# Nanobody mutations at the interface with TrmB

The target was TrmB, a sugar-specific transcriptional regulator from Archaea. The sequence used may represent a single domain of the protein.

Target sequence: MGEDRERNEGGRFEPEHTDEDVLNAVRGHEPAGTKEVADELGIARQSADYRLRRLLDEGRVSKKKVGNSLVWSTEED

Starting nanobody: QVQLQESGGGLVQAGGSLRLSCAVSGITFSSTNFYWYRQAPGKQRELVAIISNDGGTFYADSAKGRFTISRDNTKNTVYLQMDNLKPEDTAVYYCNADTGIEEYWGQGTQVTVSS

Folding the sequences together gives this model.
């Protein structure tokens, strides 16, 4: 049974997460930094960046600039 | 004065390859993350690939194993190598830069894959 959870050529084990898991990570840190979401989910920063930008395109999160950083907030009830 | 200029699109047969380029000026290239998006007619824009300023990459499932994003800091250019192209890859491909302060988009380059 393979335990290799690699999902991307950027190259490390990345646990399975649903979109709701990502949204919950945003809610738990809101307004959430990309690194905070990545750290909570145990994934690379660029992996969290991808997931958050997909959700942004779907209207499920929003991003805002705070100083020199982007932060994420949920748009769902 | 920031410019992202895509090139390398065109018509290609299924199974073929294209390399897209995104020439970047007016920002500090080496500290910037870059993104390739695509949008097919009548569909939502789709994030295809990410390359961070440290060279880390990420790919959408639809691109994984077939597309390779890269960057050349000496030429201030981002690339998307697209192999084993399928008709489903037909779209306008956009280069996107996010500096953490501002977000910039190129004008797009058309990729058309015939069956």
């Amino acid at each position: 049974m393979g335990e290799d959870r690699e999902r991307n050529e950027g190259g490390r084990f990345e646990p399975e997460h649903t979109d709701e898991d990502v949204l919950n990570a945003v809610r738990g840190h809101e307004p959430a930094g990309t690194k905070e979401v990545a750290d909570e989910l145990g994934i690379a920063r660029q992996s969290a960046d991808y997931r958050l930008r997909r959700l942004l395109d779907e209207g499920r999160v929003s991003k805002k600039k705070v100083g020199n950083s982007l932060v994420w907030s949920t748009e769902e009830d | 004065q920031v410019q992202l200029q895509e090139s390398g699109g065109g018509l290609v047969q299924a199974g073929g390859s294209l390399r897209l380029s995104c020439a970047v000026s007016g920002i500090t290239f080496s500290s910037t993350n870059f993104y390739w998006y695509r949008q097919a007619p009548g569909k939502q824009r789709e994030l295809v690939a990410i390359i961070s300023n440290d060279g880390g990459t990420f790919y959408a499932d639809s691109a994984k194993g077939r597309f390779t994003i890269s960057r050349d800091n000496t030429k201030n250019t981002v690339y998307l190598q697209m192999d084993n192209l399928k008709p489903e890859d037909t779209a306008v491909y956009y280069c996107n830069a996010d500096t953490g302060i501002e977000e910039y988009w190129g004008q797009g380059t058309q990729v058309t894959v015939s069956s």

Residues are numbered sequentially along each chain, not by an antibody scheme. The site on the target comprised a helical surface (R45, Q46, S47, D49, Y50, R53 and D57), strand residues K63, K65 and L70, and loop residues G67 and N68.

All structures and binding effects described here were predicted by computation, not measured. Each mutant was compared with the parent sequence, meaning the best design up to that point.

## Y35R

Binder Y35, in CDR1, lay against target D49 and R53 and hydrogen-bonded to both. Arginine was predicted to be tolerated, but it brought no gain and was not kept. The mutant could not be placed reliably on the target, so the reason for the tolerance was unclear.

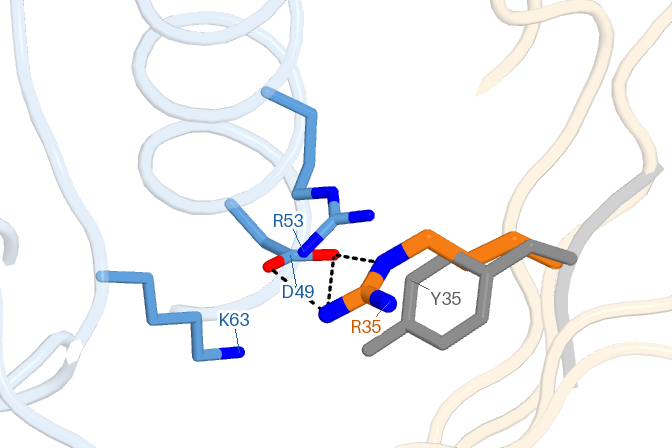
Y35R is shown with the old side chain in gray, the new one in orange, and target D49, R53 and K63 in blue. In every panel, a dashed line is a polar contact in that particular model; only those that persist from model to model count as bonds in the text.

## D98Y

In CDR3, binder D98 formed salt bridges with target R53 and K63. The tyrosine mutant scored below the parent sequence. Its binding geometry was uncertain, but a bulky, neutral ring would presumably have given up the charge pairing with these basic residues.

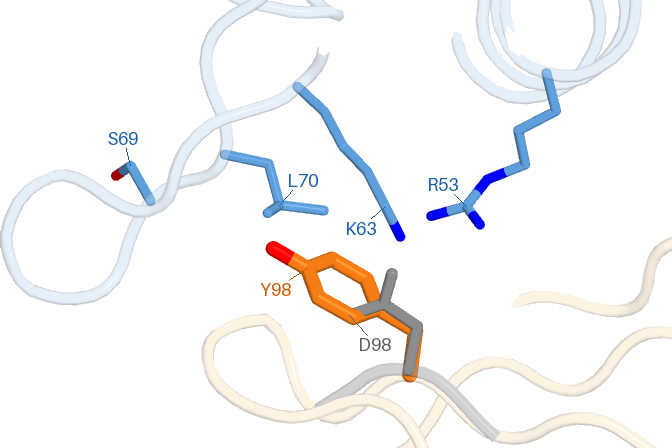
D98Y is laid onto the earlier design's pose, beside target R53, K63, S69 and L70.

## Y35E

Glutamate replaced the binder tyrosine that hydrogen-bonded to target D49 and R53. Predicted affinity fell. No dependable pose emerged, although the loss of ring packing, combined with a negative charge near target D49, was a plausible cause.

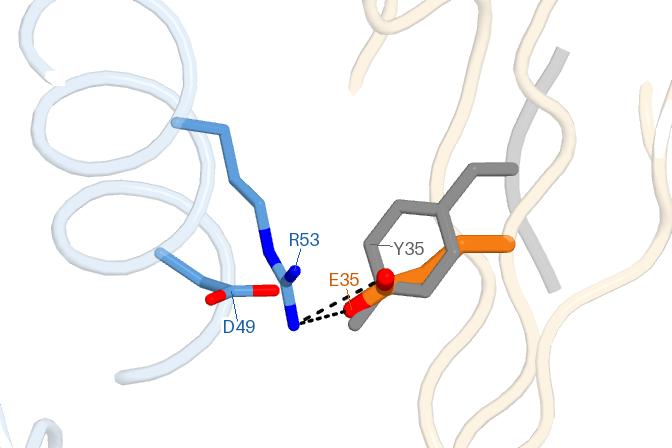
Y35E is shown with target D49 and R53.

## I101H

Binder I101, a CDR3 residue resting against target N68, was changed to histidine. The mutant scored about level with the parent sequence, which was retained. Histidine leaned on target K65 instead, apparently trading one contact for another of similar worth.

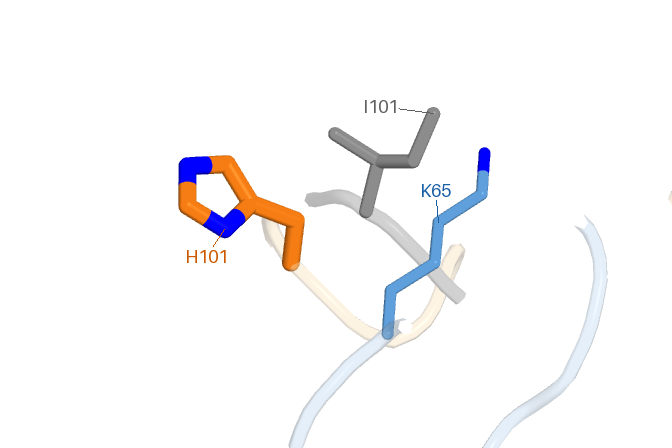
I101H is shown near target K65, with the old binder laid onto the new pose.

## I50F

Binder I50, in CDR2, sat against target D49 and Y50. With phenylalanine there, the modelled interaction got weaker. The prediction gave no trustworthy placement, but the larger, rigid ring may have fitted poorly against the helix.

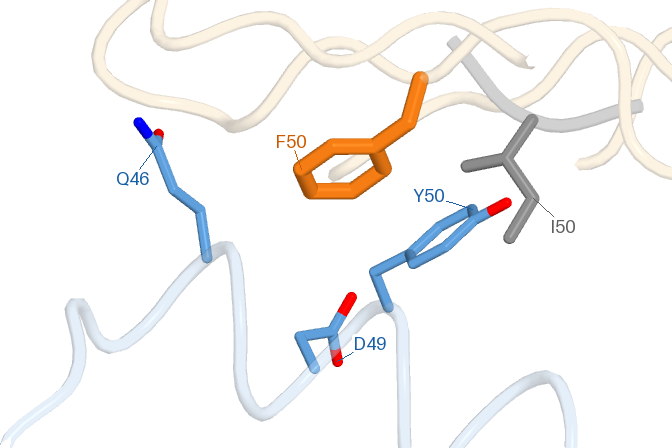
I50F is shown with target Q46, D49 and Y50.

## I101V

Valine shortened the binder isoleucine that touched target N68. Predicted affinity was essentially unchanged, and isoleucine stayed. Like histidine, valine contacted target K65, and the two results suggested that position 101 was permissive.

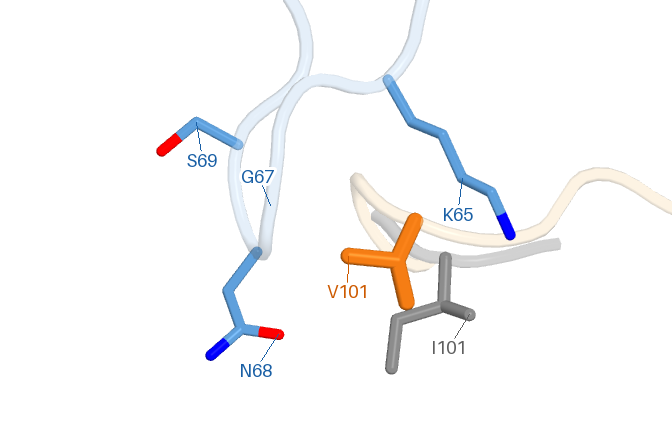
I101V is shown with target K65, G67, N68 and S69.

## N33D

Binder N33, in CDR1, had no consistent partner on the target. Aspartate was predicted to be advantageous and became part of the parent sequence. It formed a salt bridge with target R45, which probably outweighed its closeness to the like-charged target D49. Elsewhere, the nanobody's own framework R45 lost its salt bridge with target D57.

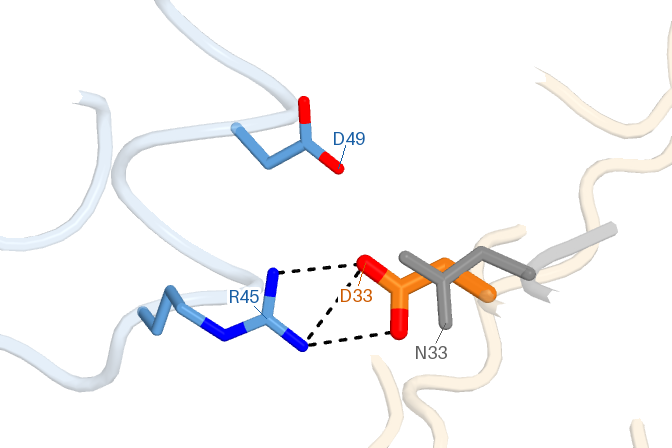
N33D is shown with target R45 and D49.

## D98Y again

Tyrosine again replaced binder D98, which in this parent sequence lay against target R53 and paired with the charges of R53 and K63. The mutant was far inferior by the score. Its pose was again unresolved, leaving the loss of the carboxylate as a likely explanation.

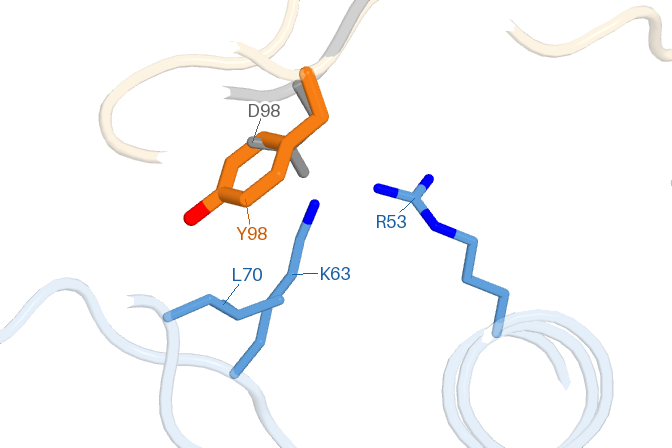
D98Y is shown with target R53, K63 and L70.

## S52H

Binder S52, in CDR2, only grazed target R45 and Q46. Predicted affinity rose with histidine, and the mutation was carried forward. H52 hydrogen-bonded to target R45 and D49 and packed against both, as well as Q46. The ring seemed to span a gap that serine was too short to fill, while offering polar atoms suited to a charged surface.

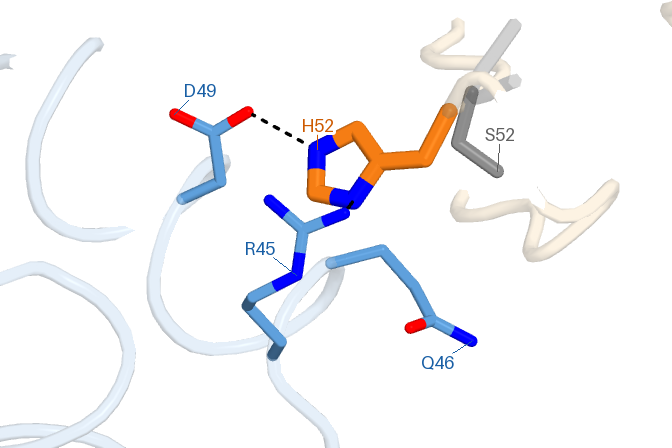
S52H is shown with target R45, Q46 and D49.

## I50F and G100R

This mutant put phenylalanine at binder I50, which contacted target D49 and Y50, and arginine at binder G100, a CDR3 residue that brushed target K65 and the stretch from G67 to L70. It scored far below the parent sequence, and no reliable complex was obtained. I50F alone had been unfavorable in an earlier background, and arginine might have been repelled by target K65, but the share of each mutation could not be separated.

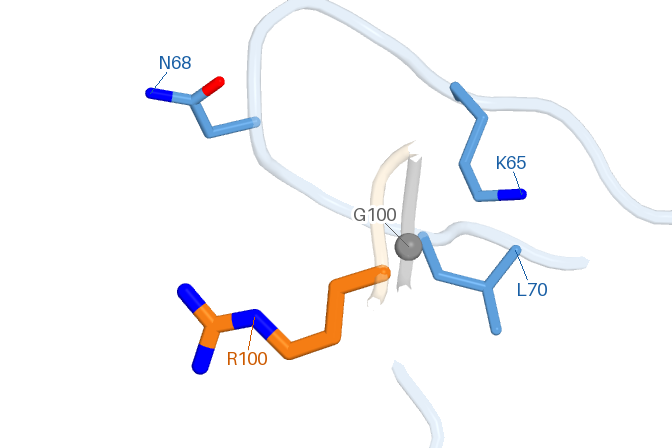
G100R is shown with target K65, N68 and L70.

## D98T

Threonine took the place of binder D98, the salt-bridge partner of target R53 and K63. The change was predicted to be damaging. T98 offered only a hydrogen bond to target R53, and a neutral hydroxyl was probably a poor substitute for a full charge.

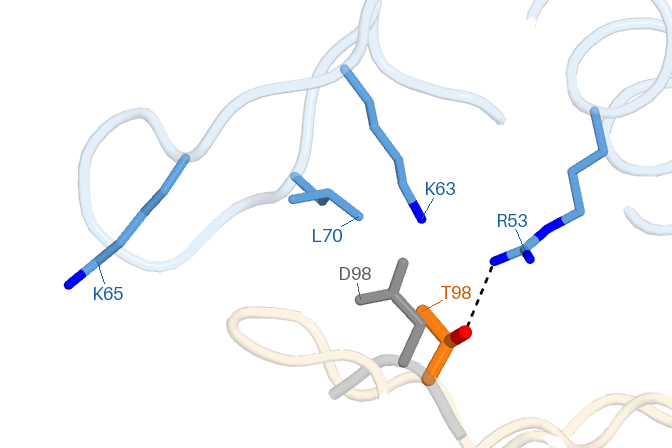
D98T is shown with target R53, K63, K65 and L70.

## D33Q

Binder D33, paired with target R45 and close to target D49, was changed to glutamine. The modelled interaction weakened. Q33 found no stable contact, and binder framework L47 no longer rested on target R53. With both neutral amides scoring below aspartate, the negative charge appeared to be worth its proximity to D49.

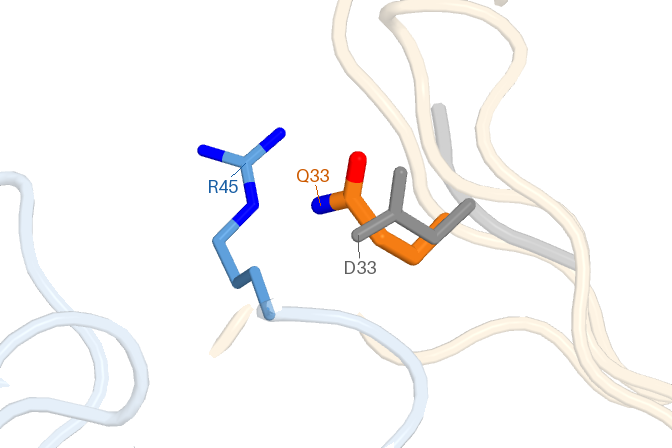
D33Q is shown with target R45.

## D98G

Glycine removed the side chain through which binder D98 engaged target R53 and K63. This mutant was inferior by the score. G98 hardly reached R53, and the nanobody shifted. Binder D54 gained a salt bridge with target R45, the backbone of binder G100 hydrogen-bonded to target K63, and binder I101 met target K65. These additions apparently did not repay the lost charge pairing.

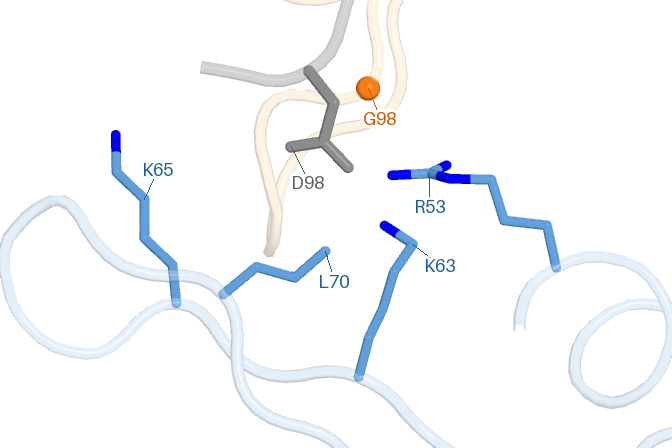
D98G is shown with target R53, K63, K65 and L70.

## G100N

Asparagine was introduced at binder G100, which made only glancing contact with target K65 and G67 through L70. The mutant scored above the parent sequence and replaced it. N100 settled against target N68 and hydrogen-bonded to its backbone. Target K65 also gained a salt bridge with binder D98 and a hydrogen bond with the backbone of binder T99, so part of the benefit may have come from better seating of CDR3.

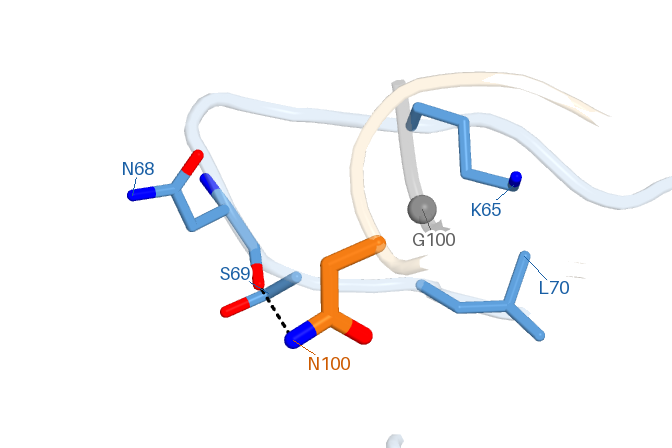
G100N is shown with target K65, N68, S69 and L70.

## I50M

Binder I50, still lying against target D49 and Y50, became methionine. Predicted affinity fell sharply. M50 kept those partners and also reached target Q46, but packing was lost between binder Y35 and target D49 and between binder L47 and target R53. Binder D33 was also no longer near target D49. As with phenylalanine, a longer side chain may have disturbed a close fit that suited compact, branched isoleucine.

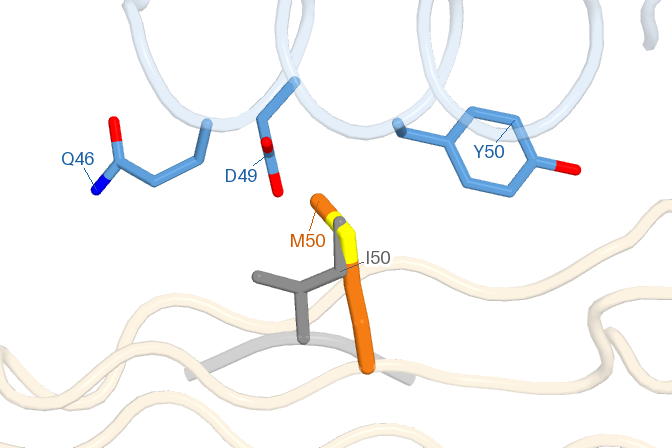
I50M is shown with target Q46, D49 and Y50.

## D98L

Binder D98 by now formed salt bridges with target R53, K63 and K65. Leucine, similar in shape but nonpolar, was predicted to be severely damaging. It made only faint contact with target R53 and L70. Target R53 lost its hydrogen bond with binder Y35, gaining hydrogen bonds with binder Y37 and N96 and a salt bridge with binder E103. The rearrangement seemingly could not replace an acid within this basic cluster.

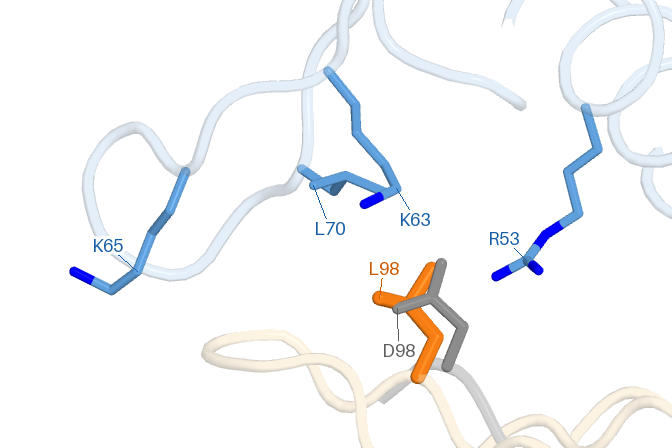
D98L is shown with target R53, K63, K65 and L70.

## T32S and D98E

Serine replaced binder T32, a CDR1 residue without a regular target contact, while glutamate replaced binder D98, the partner of target R53, K63 and K65. The modelled interaction got stronger, and both mutations were kept. S32 likewise had no steady partner. E98 preserved the salt bridges and packed against target L70 rather than R53. Glutamate's longer reach was a plausible explanation, but neither mutation was tested alone.

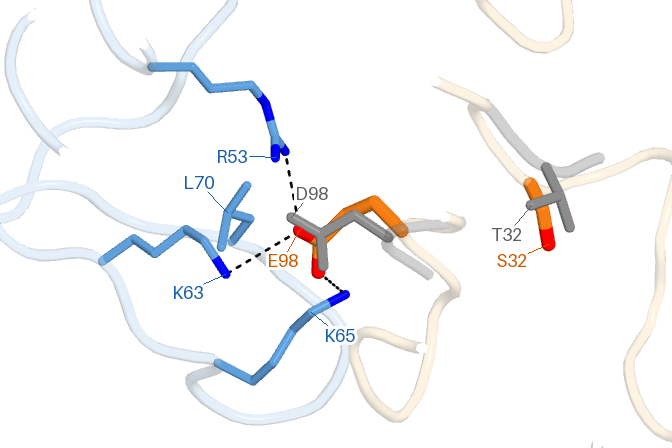
D98E, made together with T32S, is shown with target R53, K63, K65 and L70.

## The final design and the target's preferences

The best design carried T32S, N33D, S52H, D98E and G100N. It scored far above the starting nanobody, and its interface was predicted with confidence.

Final nanobody: QVQLQESGGGLVQAGGSLRLSCAVSGITFSSSDFYWYRQAPGKQRELVAIIHNDGGTFYADSAKGRFTISRDNTKNTVYLQMDNLKPEDTAVYYCNAETNIEEYWGQGTQVTVSS

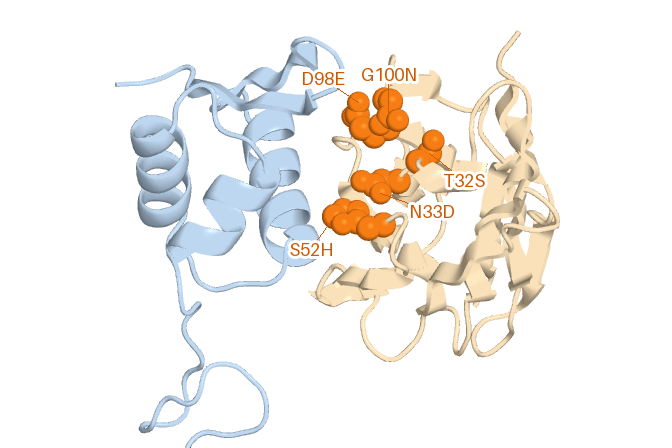
The whole final complex is shown with the target in pale blue, the binder in pale orange, and the side chains that differ from the start as orange spheres.

The predictions most consistently favored an acid at binder position 98, facing target R53, K63 and K65, with binder E103 also pairing with K63. They favored aspartate at 33 and histidine at 52, both engaging target R45. Asparagine was preferred to glycine at 100, where it still touched target N68 in the final model, although its hydrogen bond to that backbone was absent.

Against the target's helical surface, the favored design retained isoleucine at 50 and the hydrogen-bonding tyrosine at 35, where arginine was also tolerated. Binder L47, F58 and A60 packed around target Y50, and binder R45 again paired with target D57, but these positions were never varied. Position 101 mattered little among the residues tried.

The changes to avoid, by these predictions, were neutral residues at binder positions 98 or 33, longer or bulkier side chains at 50, and glutamate at 35.